Client: The target is an M10 family metallopeptidase C-terminal domain-containing protein from an unclassified Nostoc, possibly just one domain of it.

Target sequence: MANIIGTNGNDTLVGGNGNDTFAFSSYNDGVNSINDFNATNDLIQVSAFGFGGALSTPSLQKSQFTIGTSATTTAQRFIYDNITGALYYDQDGNTGAFTQVKFAQLSAGLSLTNNNFVVV

Starting nanobody, numbered sequentially: QVKLQESGGGLVQPGESLTLSCAVSVRISSIRLSGWYRQAPGKQREMVASIFDDGTTFYLDSVKGRFTVSRDNTKNTVKLQMNSLKPEDTAIYYCNAWDLINGEAYDYWGQGTQVTVSS

In silico complex, binder last:
Amino acid sequence: MANIIGTNGNDTLVGGNGNDTFAFSSYNDGVNSINDFNATNDLIQVSAFGFGGALSTPSLQKSQFTIGTSATTTAQRFIYDNITGALYYDQDGNTGAFTQVKFAQLSAGLSLTNNNFVVV
Amino acid sequence: QVKLQESGGGLVQPGESLTLSCAVSVRISSIRLSGWYRQAPGKQREMVASIFDDGTTFYLDSVKGRFTVSRDNTKNTVKLQMNSLKPEDTAIYYCNAWDLINGEAYDYWGQGTQVTVSS
Repeated sequence: MANIIGTNGNDTLVGGNGNDTFAFSSYNDGVNSINDFNATNDLIQVSAFGFGGALSTPSLQKSQFTIGTSATTTAQRFIYDNITGALYYDQDGNTGAFTQVKFAQLSAGLSLTNNNFVVV
Repeated sequence: QVKLQESGGGLVQPGESLTLSCAVSVRISSIRLSGWYRQAPGKQREMVASIFDDGTTFYLDSVKGRFTVSRDNTKNTVKLQMNSLKPEDTAIYYCNAWDLINGEAYDYWGQGTQVTVSS
């Protein structure tokens, strides 16, 4: 198990074996790639303060996550494109005041859900 | 089902210390994330301190340097040492345990313990 902190810029983060946590303090610091993310055991940790958006803690609500290319509701915050592997954050969902921002690149085809997110 | 029981809350003067303790009904070493949340009247519940199973800790910015979270795997407890308490720390404090098992998140809460820091 490892706690890996995302960096400024476009770096590759490696967790290795075990139950890994990839921590992000904000979504505006470039795109970190995670090539070995395991949706069964691994976590994406996000800062409630740094991300905003009224995220539920510690558990991300199902309504705040979607698989797709963009938010389709006002509650959605994290968007995983399972075709490309891109992970986006949208601070206001589909209300249009904020444009979604890619902050991480995962593998395509992961069974990612809201349960892979922990908010601290 | 995991059960959590908080203790150690009370009324104190500014600048004093309290230790909160949380008894956990299962081995704490098998729980991915545990910690403390607080809710003041009229406010949203907020994370105060969290500790992962590898010992990594996270703190609310306003409590950094004053509060310390720890766990005792032998006694199955999670503790919060609160030093230099301020009136703004007044809230109900909740113990939390969180785990991810086969892709499913499990989220457990205690009943809460009141901490009051008088002016």

Consultant: Every structure and binding effect here is a computed prediction, and none has been measured.

Client: In the binder's CDR3, D107 hydrogen-bonds to target S59. Comment on whether D107V favours or disfavours binding.

Consultant: It is predicted to disfavour binding, so the starting design remains the running best. The mutant has no reliable bound arrangement. Valine's side chain cannot accept a hydrogen bond, which probably costs it the link to S59.

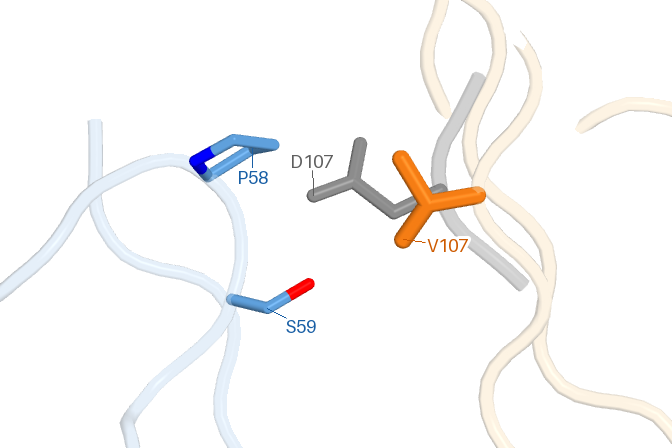
D107V near target P58 and S59, with the old side chain gray, the new one orange and target residues blue. These views use one predicted model apiece and draw its polar contacts as dashes; the discussion ignores those that don't recur across predictions.

Client: F52, in CDR2, rests against target T21 and Q45. Is this binder improved by F52L?

Consultant: It appears not; predicted binding worsens, and the edit is dropped. The complex becomes too uncertain to read contacts from. A flat aromatic ring may cover these strand residues better than a smaller, branched leucine.

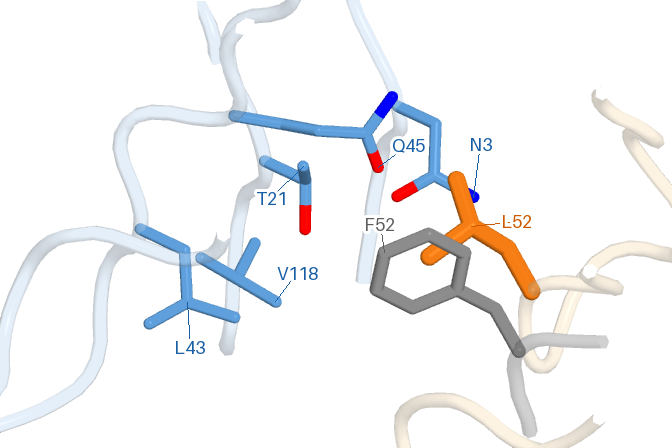
F52L with target N3, T21, L43, Q45 and V118.

Client: CDR1's R32 lies against target N19 and L43, and hydrogen-bonds to T21 and the backbones of D20 and N41. CDR2's D53 touches target M1. Tell me whether R32L+D53V leaves binding better or worse than the running best.

Consultant: Worse, by prediction, with no dependable placement on the target. Leucine cannot reproduce arginine's spread of hydrogen bonds, so I suspect R32L, but the two edits are not separated. Neither is kept.

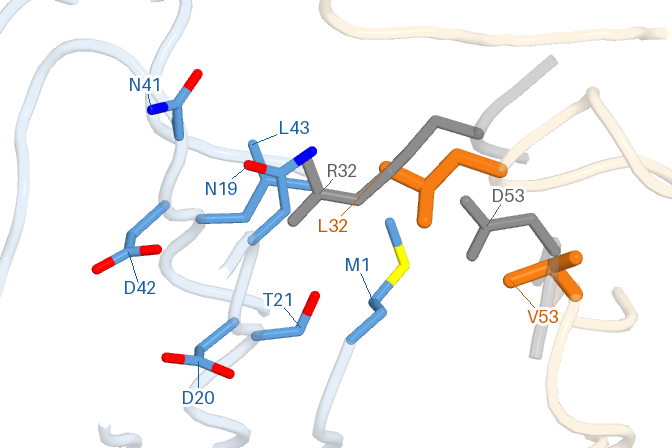
R32L+D53V with target M1, N19, D20, T21, N41, D42 and L43.

Client: T56, in CDR2, only grazes target N3. How does T56L affect binding?

Consultant: It is expected to neither help nor hurt, so T56 stays. Leucine finds no lasting contact, suggesting that extra hydrophobic bulk has little to engage at this edge of the interface.

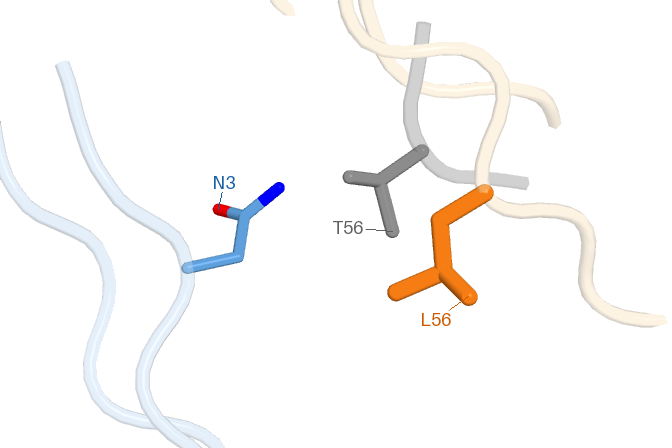
T56L beside target N3.

Client: A105, in CDR3, sits against target N115. Does A105S improve the binder?

Consultant: It appears so in the predictions, and this mutant becomes the running best. Serine preserves the packing and adds a hydrogen bond to N115. The likely benefit is a hydroxyl that pairs with asparagine while taking little extra room.

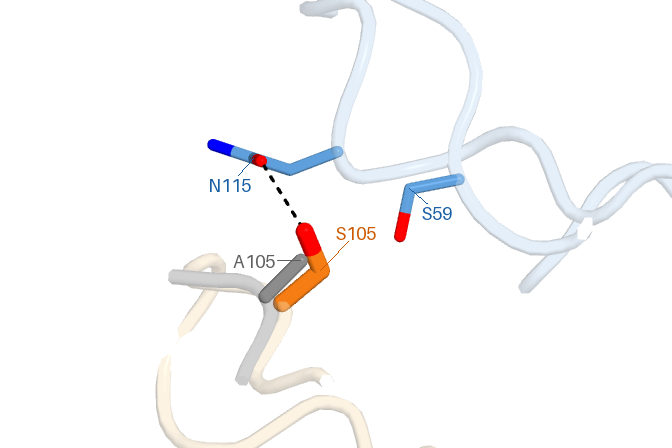
A105S with target S59 and N115.

Client: With S105 in place, binder D107 touches target P58 as well as bonding to S59. Does D107V leave this version better or worse off?

Consultant: Worse, according to the predictions, and again the binder has no convincing position. The nearby serine evidently does not compensate for losing the aspartate, so D107 stays.

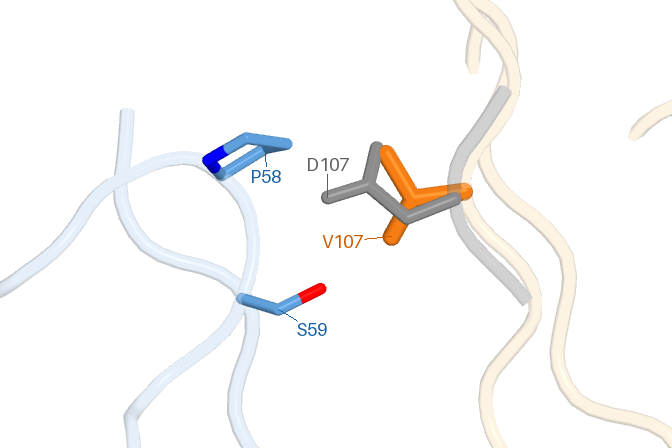
D107V with target P58 and S59.

Client: In CDR2, D54 hydrogen-bonds to target N3, while F58 leans on target Q45 and V120. Comment on whether D54S+F58N favours or disfavours binding.

Consultant: It favours predicted binding, and both edits join the running best. S54 keeps the bond to N3 and also touches M1, while N58 trades the ring's packing for a hydrogen bond to Q45. Modest, uncharged polar groups plausibly suit these target amides, though neither edit can be credited alone.

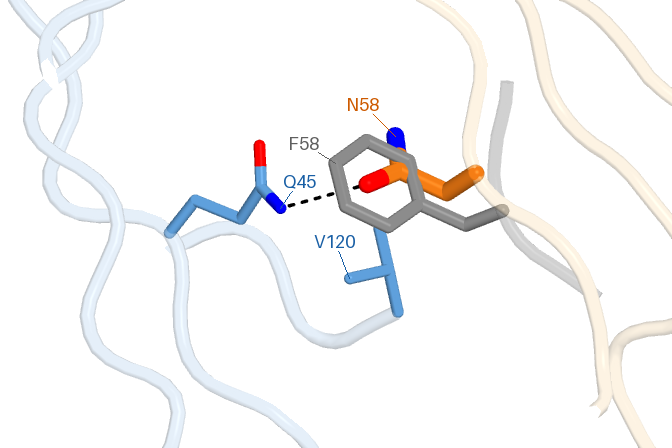
F58N, from the paired edit, with target Q45 and V120.

Client: CDR3's W98 contacts target L43, P58 and V118, and hydrogen-bonds to S59. Is the binder improved by W98F?

Consultant: It appears so; modelled binding strengthens, and F98 is carried forward. Phenylalanine gives up the hydrogen bond but packs against all four residues. Binder N58 now also reaches target V120, and binder N96 meets target P58. The smaller ring may let the surfaces settle together around this mostly hydrophobic patch.

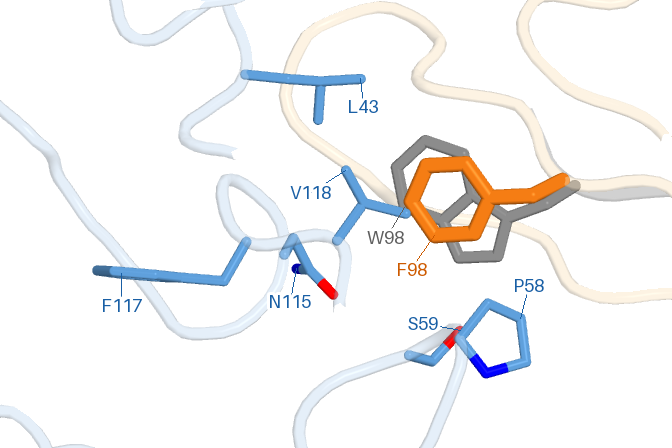
W98F with target L43, P58, S59, N115, F117 and V118.

Client: L100, in CDR3, nestles against target N41, L43 and N115. Tell me whether L100D binds better or worse than the running best.

Consultant: Worse, as computed, so leucine stays. Aspartate retains only the L43 contact, and binder G103 loses its backbone hydrogen bond to target N115. A charged group probably fits poorly beside hydrophobic L43 and acidic D42 on the target.

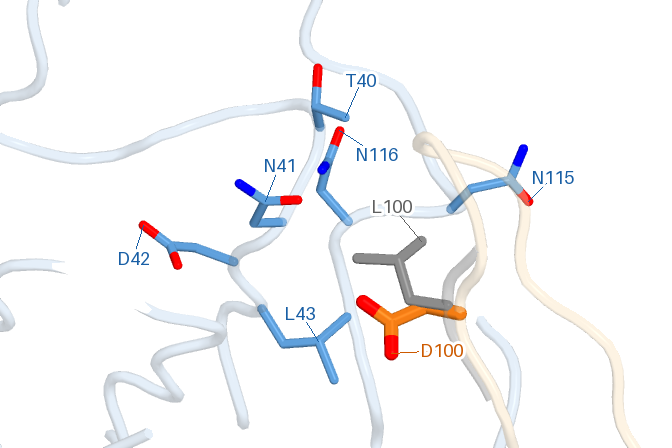
L100D with target T40, N41, D42, L43, N115 and N116.

Client: L33, in CDR1, just brushes target V118 and V120. Does L33G favour or disfavour binding?

Consultant: It strongly disfavours binding in the predictions and is discarded. Glycine makes no stable contact. Binder F52 gains a contact with target V118, and binder T56 a bond to target N3, but binder Y37, N96 and F98 lose their packing on target T57, P58 and L43, respectively. Such scattered changes suggest that L33 supports the shape of the binding face.

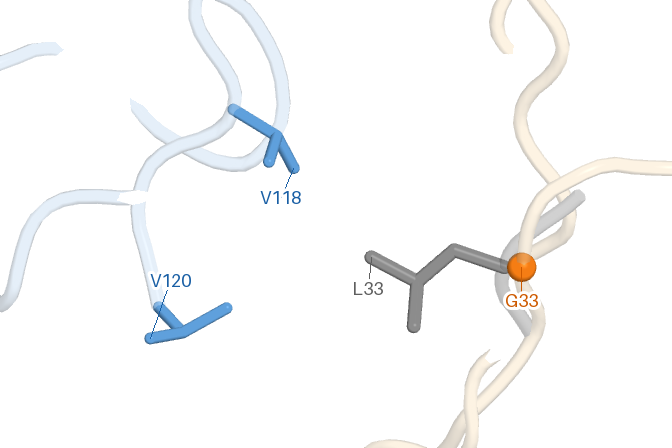
L33G with target V118 and V120.

Client: Binder S105 packs against and bonds to target N115, while binder D107 touches target P58 and bonds to S59. Is S105T+D107R an improvement?

Consultant: It appears not; predicted binding worsens sharply, with no trustworthy complex, and both edits are dropped. Arginine reverses the charge at 107 and is much longer. Given the valine results, losing aspartate is a plausible cause, although threonine may contribute.

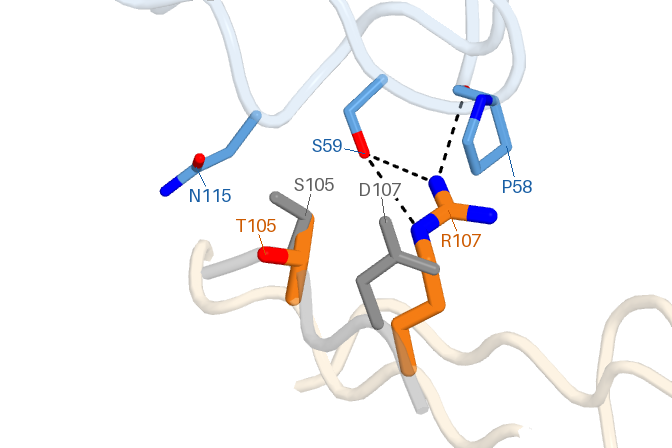
S105T+D107R with target P58, S59 and N115.

Client: Binder S54 rests on target M1. Does S54P leave binding better or worse than the running best?

Consultant: Far worse, by prediction, so serine stays. Proline has no persistent target contact, and hydrogen bonds vanish from binder R32 to target T21, binder N58 to target Q45, and binder E104 to target N115. Proline's constrained backbone may distort CDR2 and shift the whole binder.

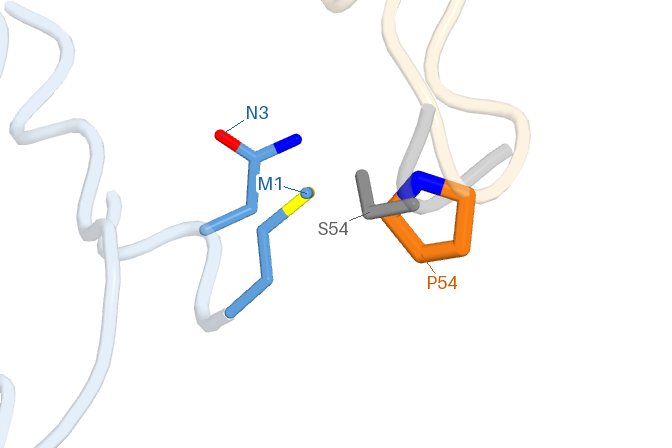
S54P with target M1 and N3.

Client: In CDR3, E104 and S105 both hydrogen-bond to target N115, and S105 also packs against it. Comment on the effect of E104S+S105N.

Consultant: It is expected to disfavour binding and is not kept. S104 hardly reaches N115, and N105 touches it without a hydrogen bond. Serine may be too short at 104 and asparagine poorly aligned at 105, but their separate costs are unknown.

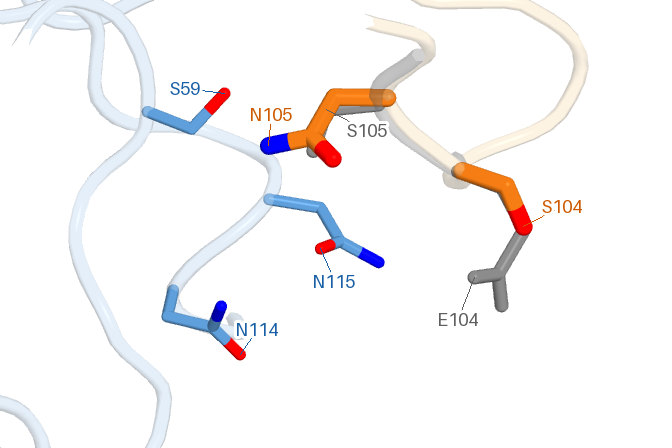
E104S+S105N with target S59, N114 and N115.

Client: S34, in CDR1, has no regular contact with the target. Is the binder improved by S34L?

Consultant: It appears so in the computed comparison, making this the running best. Leucine makes no regular contact either, and binder D107 stops packing on target P58, so the contacts do not explain the gain. Better packing within the nanobody is one possibility.

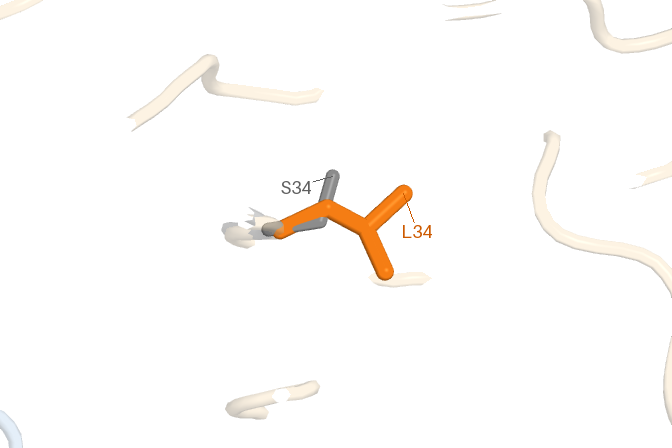
S34L, with no target residue near enough to be drawn.

Client: Binder F52 lies on target T21 and Q45, and binder S105 packs against and bonds to target N115. Tell me whether F52N+S105T binds better or worse than the running best.

Consultant: Worse, in the predictions, so neither edit is kept. T105 preserves serine's contacts. N52 gives up the ring's packing and bonds to target N3, as binder T56 now does too. Meanwhile binder S54 loses target M1 and N3, and binder N58 loses its bond to target Q45. Together with F52L, this points toward the missing ring, without clearing threonine.

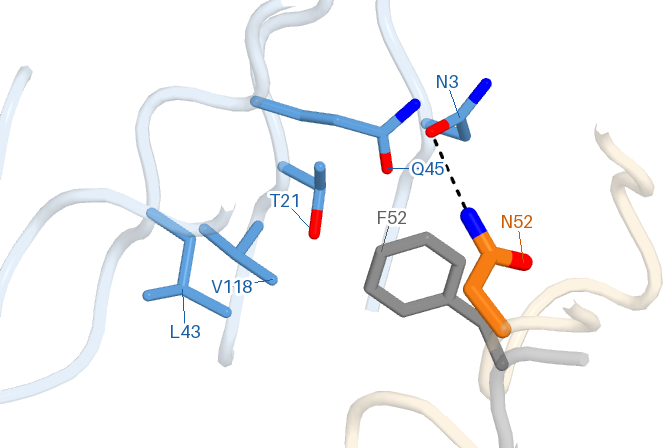
F52N, from the paired edit, with target N3, T21, L43, Q45 and V118.

Client: Binder T56 now packs against target N3. Does T56S favour or disfavour binding?

Consultant: It does neither, as modelled, and T56 stays. Serine still touches N3, although binder S54 loses contact with target M1. As with leucine earlier, the position seems tolerant.

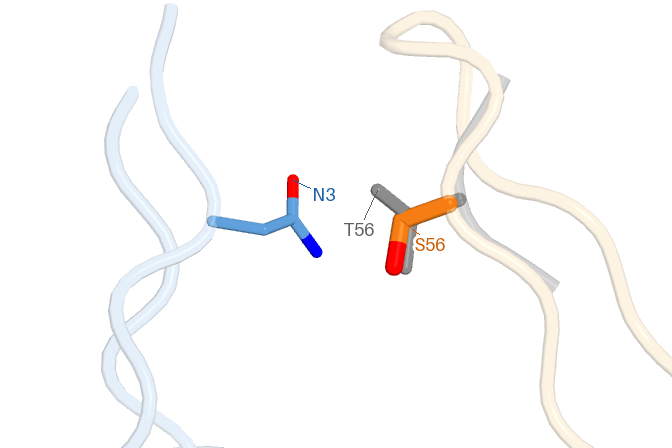
T56S beside target N3.

Client: Which design comes out best overall?

Consultant: The one carrying S34L+D54S+F58N+W98F+A105S. It is predicted to bind far better than the starting nanobody, and its interface is modelled with confidence.

Final sequence: QVKLQESGGGLVQPGESLTLSCAVSVRISSIRLLGWYRQAPGKQREMVASIFDSGTTNYLDSVKGRFTVSRDNTKNTVKLQMNSLKPEDTAIYYCNAFDLINGESYDYWGQGTQVTVSS

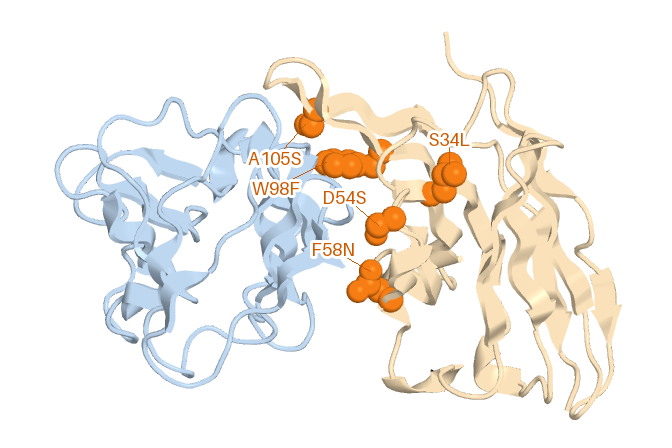
The whole final complex, with the target pale blue, the binder pale orange and side chains that differ from the start as orange spheres.

Client: What does this target want from a binder?

Consultant: The predictions favour a hydrophobic centre with well-placed polar groups around it. Binder F98 covers target L43, P58, S59 and V118, and fares better than tryptophan. Binder L100 adjoins target N41, D42, L43 and N115, while binder F52 lays an aromatic ring over target T21 and Q45. Framework Y37 and W109 add packing on target P58, and framework M47 on target V120.

For polar partners, they favour aspartate at binder 107 for target S59, and a small hydroxyl at binder 105 for target N115. Less certainly, since these were changed only in pairs, they favour binder E104 for target N115, binder N58 for target Q45, and binder R32 for target T21 and the nearby backbone. Serine at binder 54 suits target M1 and N3, with the same caveat for its gain over aspartate.

Leucines at binder 33 and 34 are favoured despite little or no target contact, while position 56 accepts leucine or serine without benefit. The predictions argue against glycine at 33, proline at 54, aspartate at 100, and giving up either the ring at 52 or the carboxylate at 107.